Researcher: How does the starting design, a nanobody of 122 residues, sit on its target, the copper A binding domain-containing protein of cytochrome oxidase subunit II from unclassified Planctomycetaceae? Both chains are numbered sequentially from their first residue.

Target: MKTRKQYFSFNCRLTIVAVFLFVGCTSEPVAPIHQVKIEMIGNDFKWNSRYAGRDGEFNTEDDRLAKQVLHVPLEADIEIVLKSRDYLYTLELPFADKEEIAVPDLAFSLQFKADRLGSFKMPGSQMCGYTHPDLIGTLIIESQEEFSRWLDRNRNGDVAD

Starting design: EVQLQASGGGLVQAGGSLRLSCAASGSIRNIFVSAWYRQSPGKERELVAKSRRGRLTYADSVKGRFTISNDAAKNTVDLQMNSLKPEDTAVYYCNAIILLGGSSDGPYKIVWGQGTQVTVSS

Backbone model:
Amino acid sequence: MKTRKQYFSFNCRLTIVAVFLFVGCTSEPVAPIHQVKIEMIGNDFKWNSRYAGRDGEFNTEDDRLAKQVLHVPLEADIEIVLKSRDYLYTLELPFADKEEIAVPDLAFSLQFKADRLGSFKMPGSQMCGYTHPDLIGTLIIESQEEFSRWLDRNRNGDVAD
Amino acid sequence: EVQLQASGGGLVQAGGSLRLSCAASGSIRNIFVSAWYRQSPGKERELVAKSRRGRLTYADSVKGRFTISNDAAKNTVDLQMNSLKPEDTAVYYCNAIILLGGSSDGPYKIVWGQGTQVTVSS
Repeated sequence: MKTRKQYFSFNCRLTIVAVFLFVGCTSEPVAPIHQVKIEMIGNDFKWNSRYAGRDGEFNTEDDRLAKQVLHVPLEADIEIVLKSRDYLYTLELPFADKEEIAVPDLAFSLQFKADRLGSFKMPGSQMCGYTHPDLIGTLIIESQEEFSRWLDRNRNGDVAD
Repeated sequence: EVQLQASGGGLVQAGGSLRLSCAASGSIRNIFVSAWYRQSPGKERELVAKSRRGRLTYADSVKGRFTISNDAAKNTVDLQMNSLKPEDTAVYYCNAIILLGGSSDGPYKIVWGQGTQVTVSS
């Protein structure tokens, strides 16, 4: 195991050569993801989220869906764009000592560095602090490898929990 | 009915300063969020500065050069722009979220002001 610059996605191929059976595992460096942009939309006392594709745009085939649980890789710069379809919502991020609002027809952002591993609460509320279980989010900061695996599990628009 | 009127734009040389003002027709104490946006030709409107209950946010391109503030005596939301650069050339818009009942759990309104042109010559 090397430094953080050596993130790997393991690809194992069965190769049969001559008399011996070889299981060839190659360790390919996965390009680290240093920027993550997430759109988080409040509606009916719930968060629905999606990740921007590699071009920073939503509405690509690479968009990943989530609800209130967000996965991000260590050492990335994170932007959460907050929107709403109905009410005013708040999202707190005590991890970065930040908070922001989701407002219909406007978009405000939380920006922070994912500078340590862990699972962190993102308390959400509607109106003057009225809470609902589906507004209480979680930020999971994980290794580049774990994040890459999470992205692979959630291809084709499947919702991650 | 609350209205916003932006003023203070103009032509200035690079390195210069301007102060934009956004006058409100009602008390600014009812403003929950005040913001300045800008739009250059061919680009999307971008947030420049925002104030929410004293919490200030700035675009990275203006941090350290621009300051958003309230002036209760003039009933305005101001944007002080220092060390101006040609890339700051844009139409500037003020925006507010106004609480109609004086409480964040009550009715609110989003209001936009007219644009004011800022041109920074090299």

Modeller: It sits across an acidic strand of the target and the greasy surface beside it. From the binder's CDR2, K50 forms a salt bridge with target E100 and packs on F108, R52 pairs with E99 and packs on I101, and R55 also pairs with E99. From CDR3, I97 lies against V103 and L106, Y108 against L88 and P104, and I110 against L106. All of this is computed: the structures are models, and each outcome compares predicted interfaces, not measured binding.

Researcher: The first round makes two substitutions in CDR2, R52I and R55H. Both arginines pair with target E99, and R52 also packs on I101. If this variant were made, would it be expected to lose grip on the target?

Modeller: Yes, its grip is predicted to loosen, by a large margin, so the working design stays as it is. Neither new side chain settles into a reliable placement. A likely reason is the loss of positive charge facing E99, though the pair can't be split into separate effects.

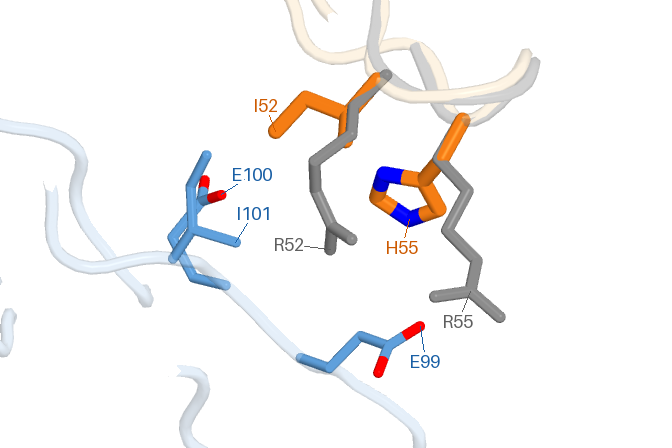
Close-up of R52I and R55H laid onto the earlier design's pose, with the old side chains in gray, the new ones in orange and target residues E99, E100 and I101 in blue. Here and below, any dashes link polar atoms that lie close in one sampled model; some don't hold up in repeat predictions, and the text doesn't count them.

Researcher: Next is I110L in CDR3, where I110 packs on target L106. Is this substitution predicted to weaken or strengthen the binder's association with the target?

Modeller: It weakens it, and the predicted drop is large. I110 stays. L110 has no trustworthy position in the model. Leucine is as greasy as isoleucine and the same size, so the difference probably lies in side-chain shape.

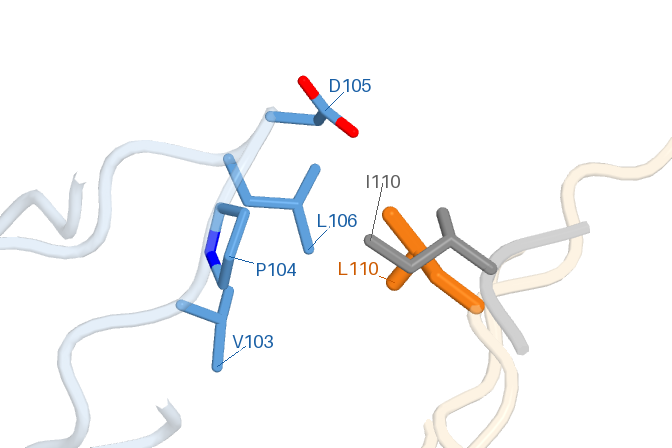
Close-up of I110L with target residues V103, P104, D105 and L106.

Researcher: The third round reverses a charge in CDR2 with R55E. R55 packs on target E99 and forms a salt bridge with it. Does the substitution disrupt the predicted association?

Modeller: No, the predicted association is essentially unaffected, and the working design keeps R55. E55 now places a negative charge close to the negative E99, which should be unfavorable. Elsewhere, however, the binder's R52 packs on E99, Y108 on M127 and I110 on V103, and these gains may offset the cost.

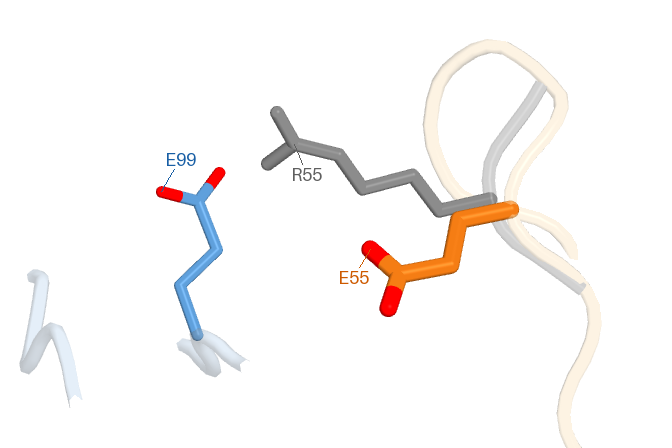
Close-up of R55E with target residue E99.

Researcher: Y108Q comes next, in CDR3. Y108 packs on target L88 and P104. Does the change strengthen the predicted binding?

Modeller: No, binding is predicted to get weaker, a plain loss, so Y108 remains. Q108 can't be placed with confidence. Glutamine is polar and has no aromatic ring, which probably suits the greasy L88 and P104 poorly.

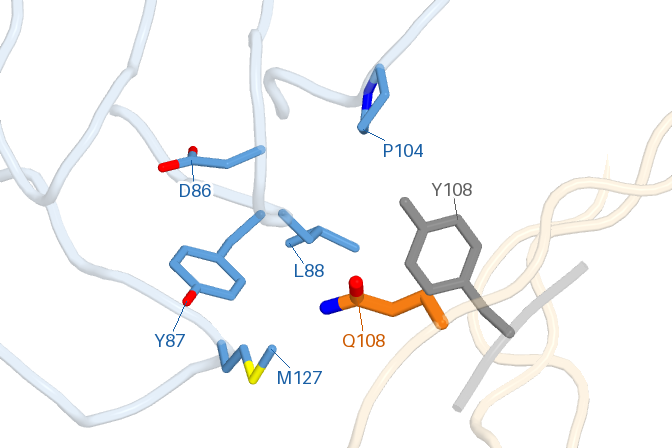
Close-up of Y108Q with target residues D86, Y87, L88, P104 and M127.

Researcher: Now S104G, also in CDR3. S104 only grazes target L88 and C128. What is the predicted effect on affinity?

Modeller: Predicted affinity increases, a plain gain, and the working design now carries G104. The new residue makes only a slight contact with M127, so the contacts don't explain the improvement.

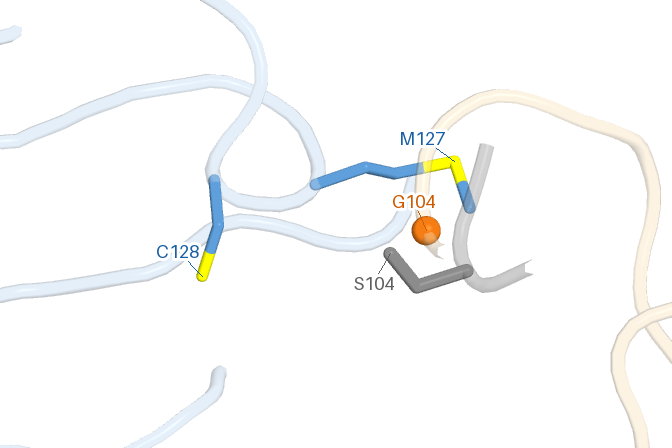
Close-up of S104G with target residues M127 and C128.

Researcher: On that design, the next round pairs L99V with I110L. L99 packs on target M127 and I110 on L106. Would the variant be expected to lose its grip?

Modeller: Yes, its predicted grip loosens badly, and both substitutions are dropped. Neither V99 nor L110 finds a dependable position. I110L alone already brought a large predicted loss, so this round can't show what L99V does by itself.

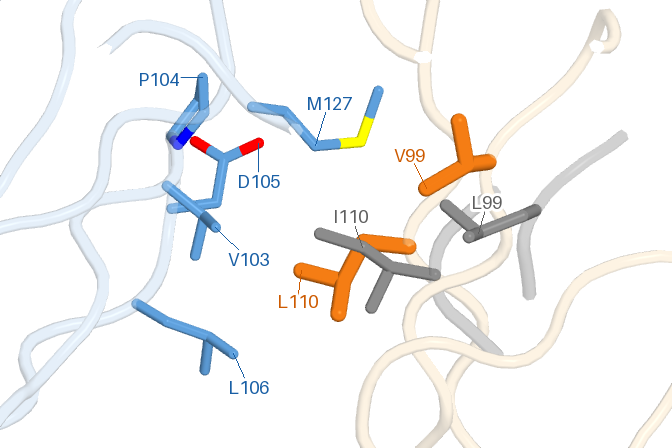
Close-up of I110L and L99V with target residues V103, P104, D105, L106 and M127.

Researcher: What about N95S, at the start of CDR3? N95 makes only a marginal contact with target L106. Does the swap weaken or strengthen the predicted association?

Modeller: It weakens it, again by a large predicted margin, so N95 stays. The model gives no reliable placement for S95. So slight a contact with L106 doesn't account for a loss of this size, and the cause remains open.

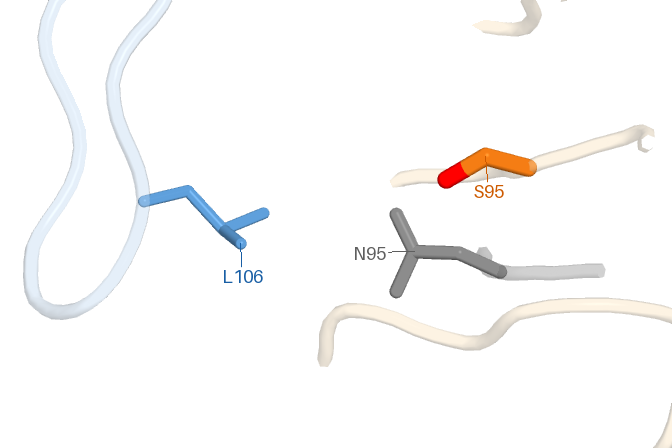
Close-up of N95S with target residue L106.

Researcher: D105E lengthens an acidic side chain in CDR3. D105 just reaches target M127. Is the association predicted to be disrupted?

Modeller: No, it is predicted to hold about level, and D105 is kept. E105 reaches C128 and packs there, but the charge is the same and the added contact seems to count for little.

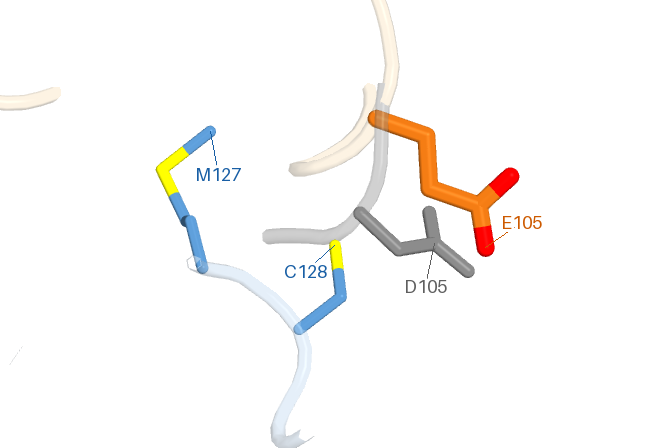
Close-up of D105E with target residues M127 and C128.

Researcher: Back to position 108, this time with Y108M. In the working design, Y108 still packs on target L88 and P104. Does methionine strengthen the predicted binding?

Modeller: No, the prediction is weaker binding, a plain loss, and Y108 stays. M108 packs on the same two residues, so contact alone isn't enough. Like glutamine, methionine lacks the aromatic ring, and that may be what the site misses.

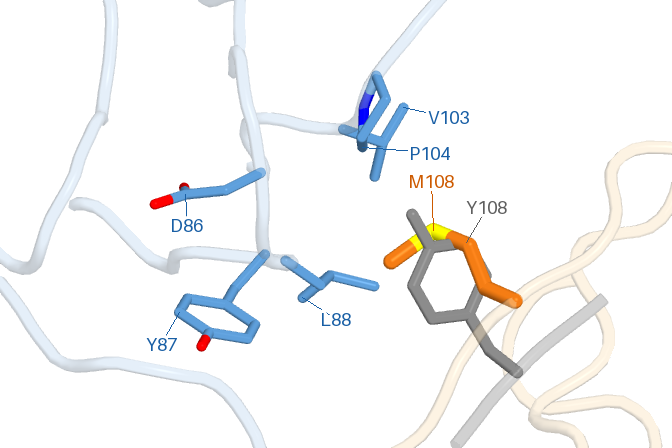
Close-up of Y108M with target residues D86, Y87, L88, V103 and P104.

Researcher: The next round joins R55K with D105F. R55 packs on target E99 and forms a salt bridge with it, while D105 has a slight contact with M127. What happens to the predicted affinity?

Modeller: There is no discernible effect on predicted affinity, so neither substitution is carried forward. K55 keeps both the packing and the salt bridge with E99, as its positive charge would suggest. F105 packs on Q126, C128 and Y130, yet the pair as a whole brings no predicted gain.

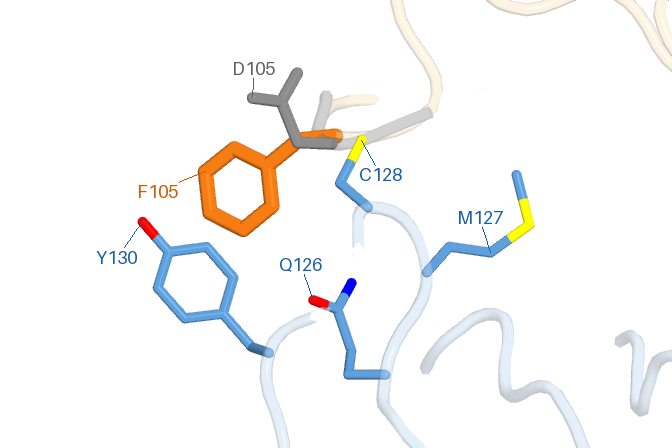
Close-up of D105F with target residues Q126, M127, C128 and Y130.

Researcher: I110F puts an aromatic ring where I110 packs on target L106. Would this variant be predicted to lose grip?

Modeller: Yes, the predicted grip loosens greatly, and I110 is retained. F110 has no confident placement. Phenylalanine is bulkier than isoleucine, while leucine matches it in size and also fails in the predictions, so this spot appears sensitive to shape as well as bulk.

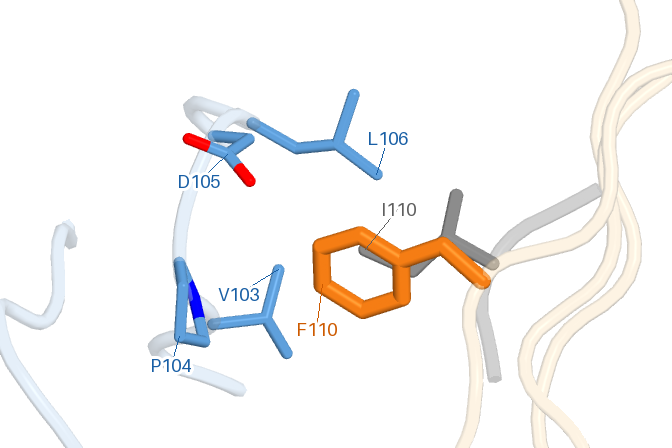
Close-up of I110F with target residues V103, P104, D105 and L106.

Researcher: Then K50V and R52V together, in CDR2. K50 forms a salt bridge with target E100 and packs on F108; R52 pairs with E99 and packs on I101. Does the double change weaken or strengthen the predicted association?

Modeller: It weakens it, with a large predicted loss, and the working design keeps K50 and R52. Neither valine is placed reliably. The pair removes two positive charges facing E99 and E100, a plausible cause, but the two effects can't be separated.

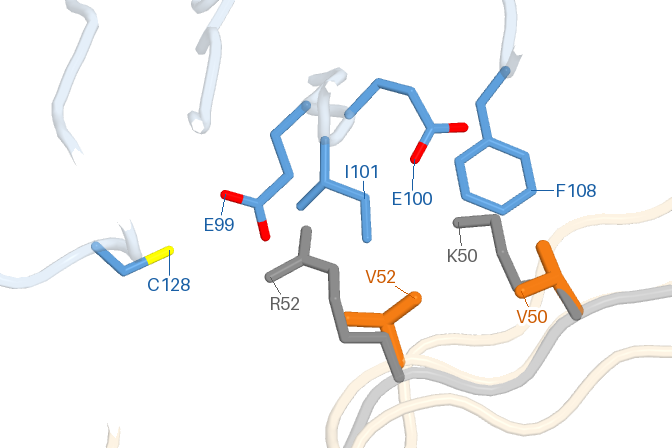
Close-up of R52V and K50V laid onto the earlier design's pose, with target residues E99, E100, I101, F108 and C128.

Researcher: D105I replaces an acid with a greasy residue. D105 still has only its slight contact with target M127. Does this disrupt the predicted association?

Modeller: No, the predicted association is about unchanged, and D105 remains. I105 packs on Q126, and the backbone of the binder's G104 gains a hydrogen bond to Q126. Losing the negative charge carries no visible penalty, so that charge probably matters little here.

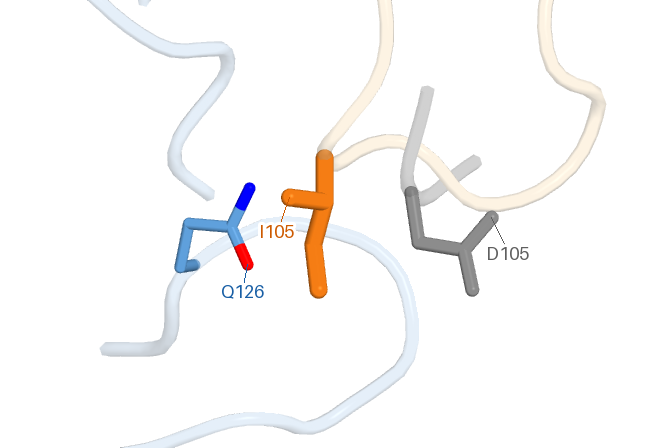
Close-up of D105I, with the old binder laid onto the new pose and target residue Q126.

Researcher: F32V is in CDR1. F32 has no steady contact with the target. Does valine strengthen the predicted binding?

Modeller: Yes, it is predicted to strengthen binding, by a large margin, and V32 joins G104 in the working design. V32 packs on target M127. Nearby, V33 and I97 now pack on F108, while R55 trades its salt bridge with E99 for one with D97. The smaller side chain may let the binder settle closer.

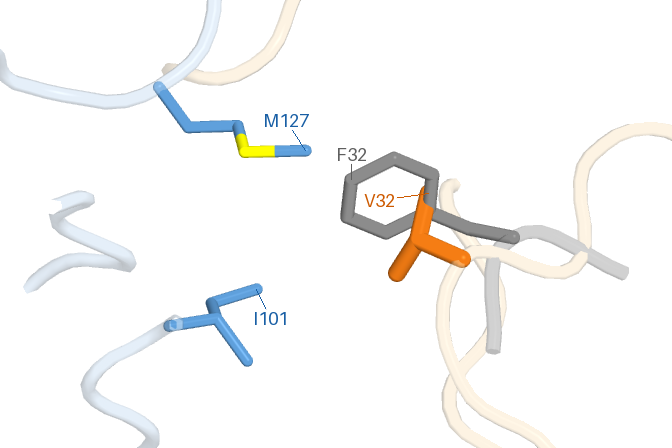
Close-up of F32V with target residues I101 and M127.

Researcher: On this new footing comes D105Q. D105 lightly touches target Q126 and M127. What is the effect on predicted affinity?

Modeller: No discernible effect is predicted, so D105 stays. Q105 forms a hydrogen bond with Y130 and packs on it, and the G104 backbone again gains a hydrogen bond to Q126. The site seems to sit at the edge of the interface, where extra contacts add little.

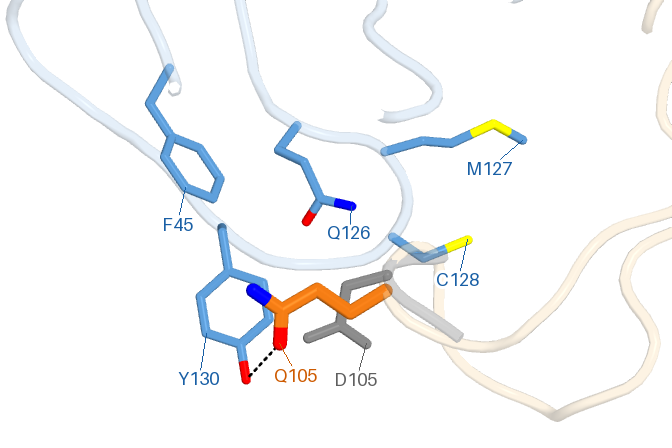
Close-up of D105Q with target residues F45, Q126, M127, C128 and Y130.

Researcher: The following round combines R52F with I97V. R52 forms a salt bridge with target E99 and packs on I101; I97 packs on V103, L106 and F108. Would this pair be expected to lose grip?

Modeller: No, its grip is predicted to tighten, a plain gain, and both substitutions are adopted. F52 packs on E99, E100 and I101. V97 keeps only V103, while the binder's V33 adds I101 and R53 adds M127. The broad aromatic ring at 52 may make up for the lost charge, but the two changes aren't tested apart.

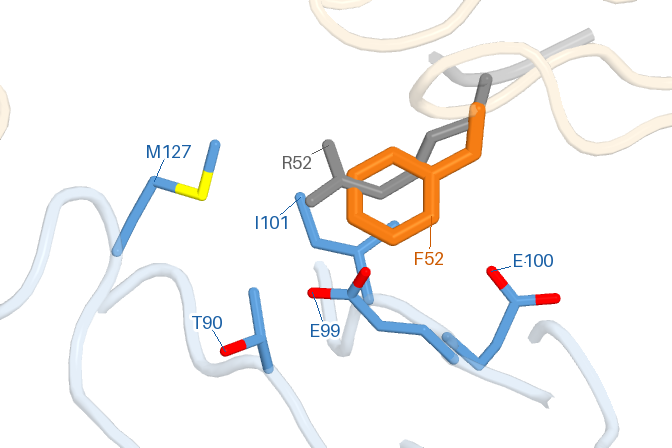
Close-up of R52F with target residues T90, E99, E100, I101 and M127.

Researcher: Which design is best overall?

Modeller: This one, carrying F32V, R52F, I97V and S104G. It is predicted to be far better than the starting design, with a confidently modelled interface.

Final design: EVQLQASGGGLVQAGGSLRLSCAASGSIRNIVVSAWYRQSPGKERELVAKSFRGRLTYADSVKGRFTISNDAAKNTVDLQMNSLKPEDTAVYYCNAVILLGGSGDGPYKIVWGQGTQVTVSS

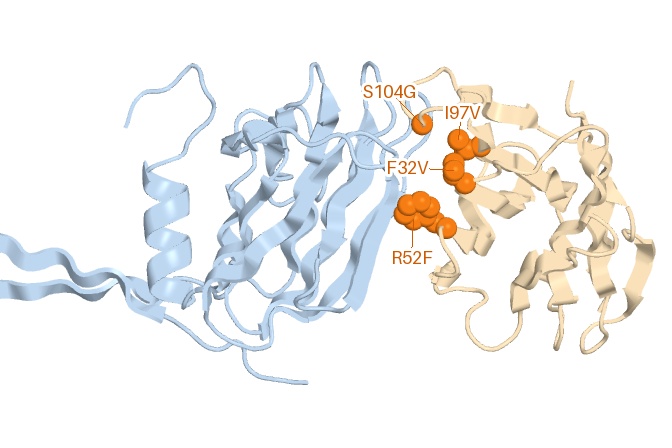
The whole final complex, with the target in pale blue, the binder in pale orange and the side chains that differ from the start as orange spheres.

Researcher: What does this target want from a binder?

Modeller: The predictions favor positive charge facing the acidic strand and well-fitted greasy side chains beside it. In the final model, K50 pairs with E100, R53 with E99 and R55 with D97. Replacing K50 and R52 together with valine is best avoided. Position 55 is more forgiving: on the starting design, even glutamate is predicted to cost nothing overall.

At 52, phenylalanine does well alongside I97V, whereas isoleucine and valine appear only in failing pairs. V32 and V33 suit the patch formed by M127, I101 and F108, and a small greasy residue serves at 97.

In CDR3, the predictions favor tyrosine at 108, against L88 and P104, and isoleucine at 110, against V103 and L106; every replacement tried at either position is predicted to be worse. N95 is best left alone and glycine kept at 104, though the contacts explain neither. Position 105 tolerates much and repays little, so new contacts there are a poor guide to predicted gains.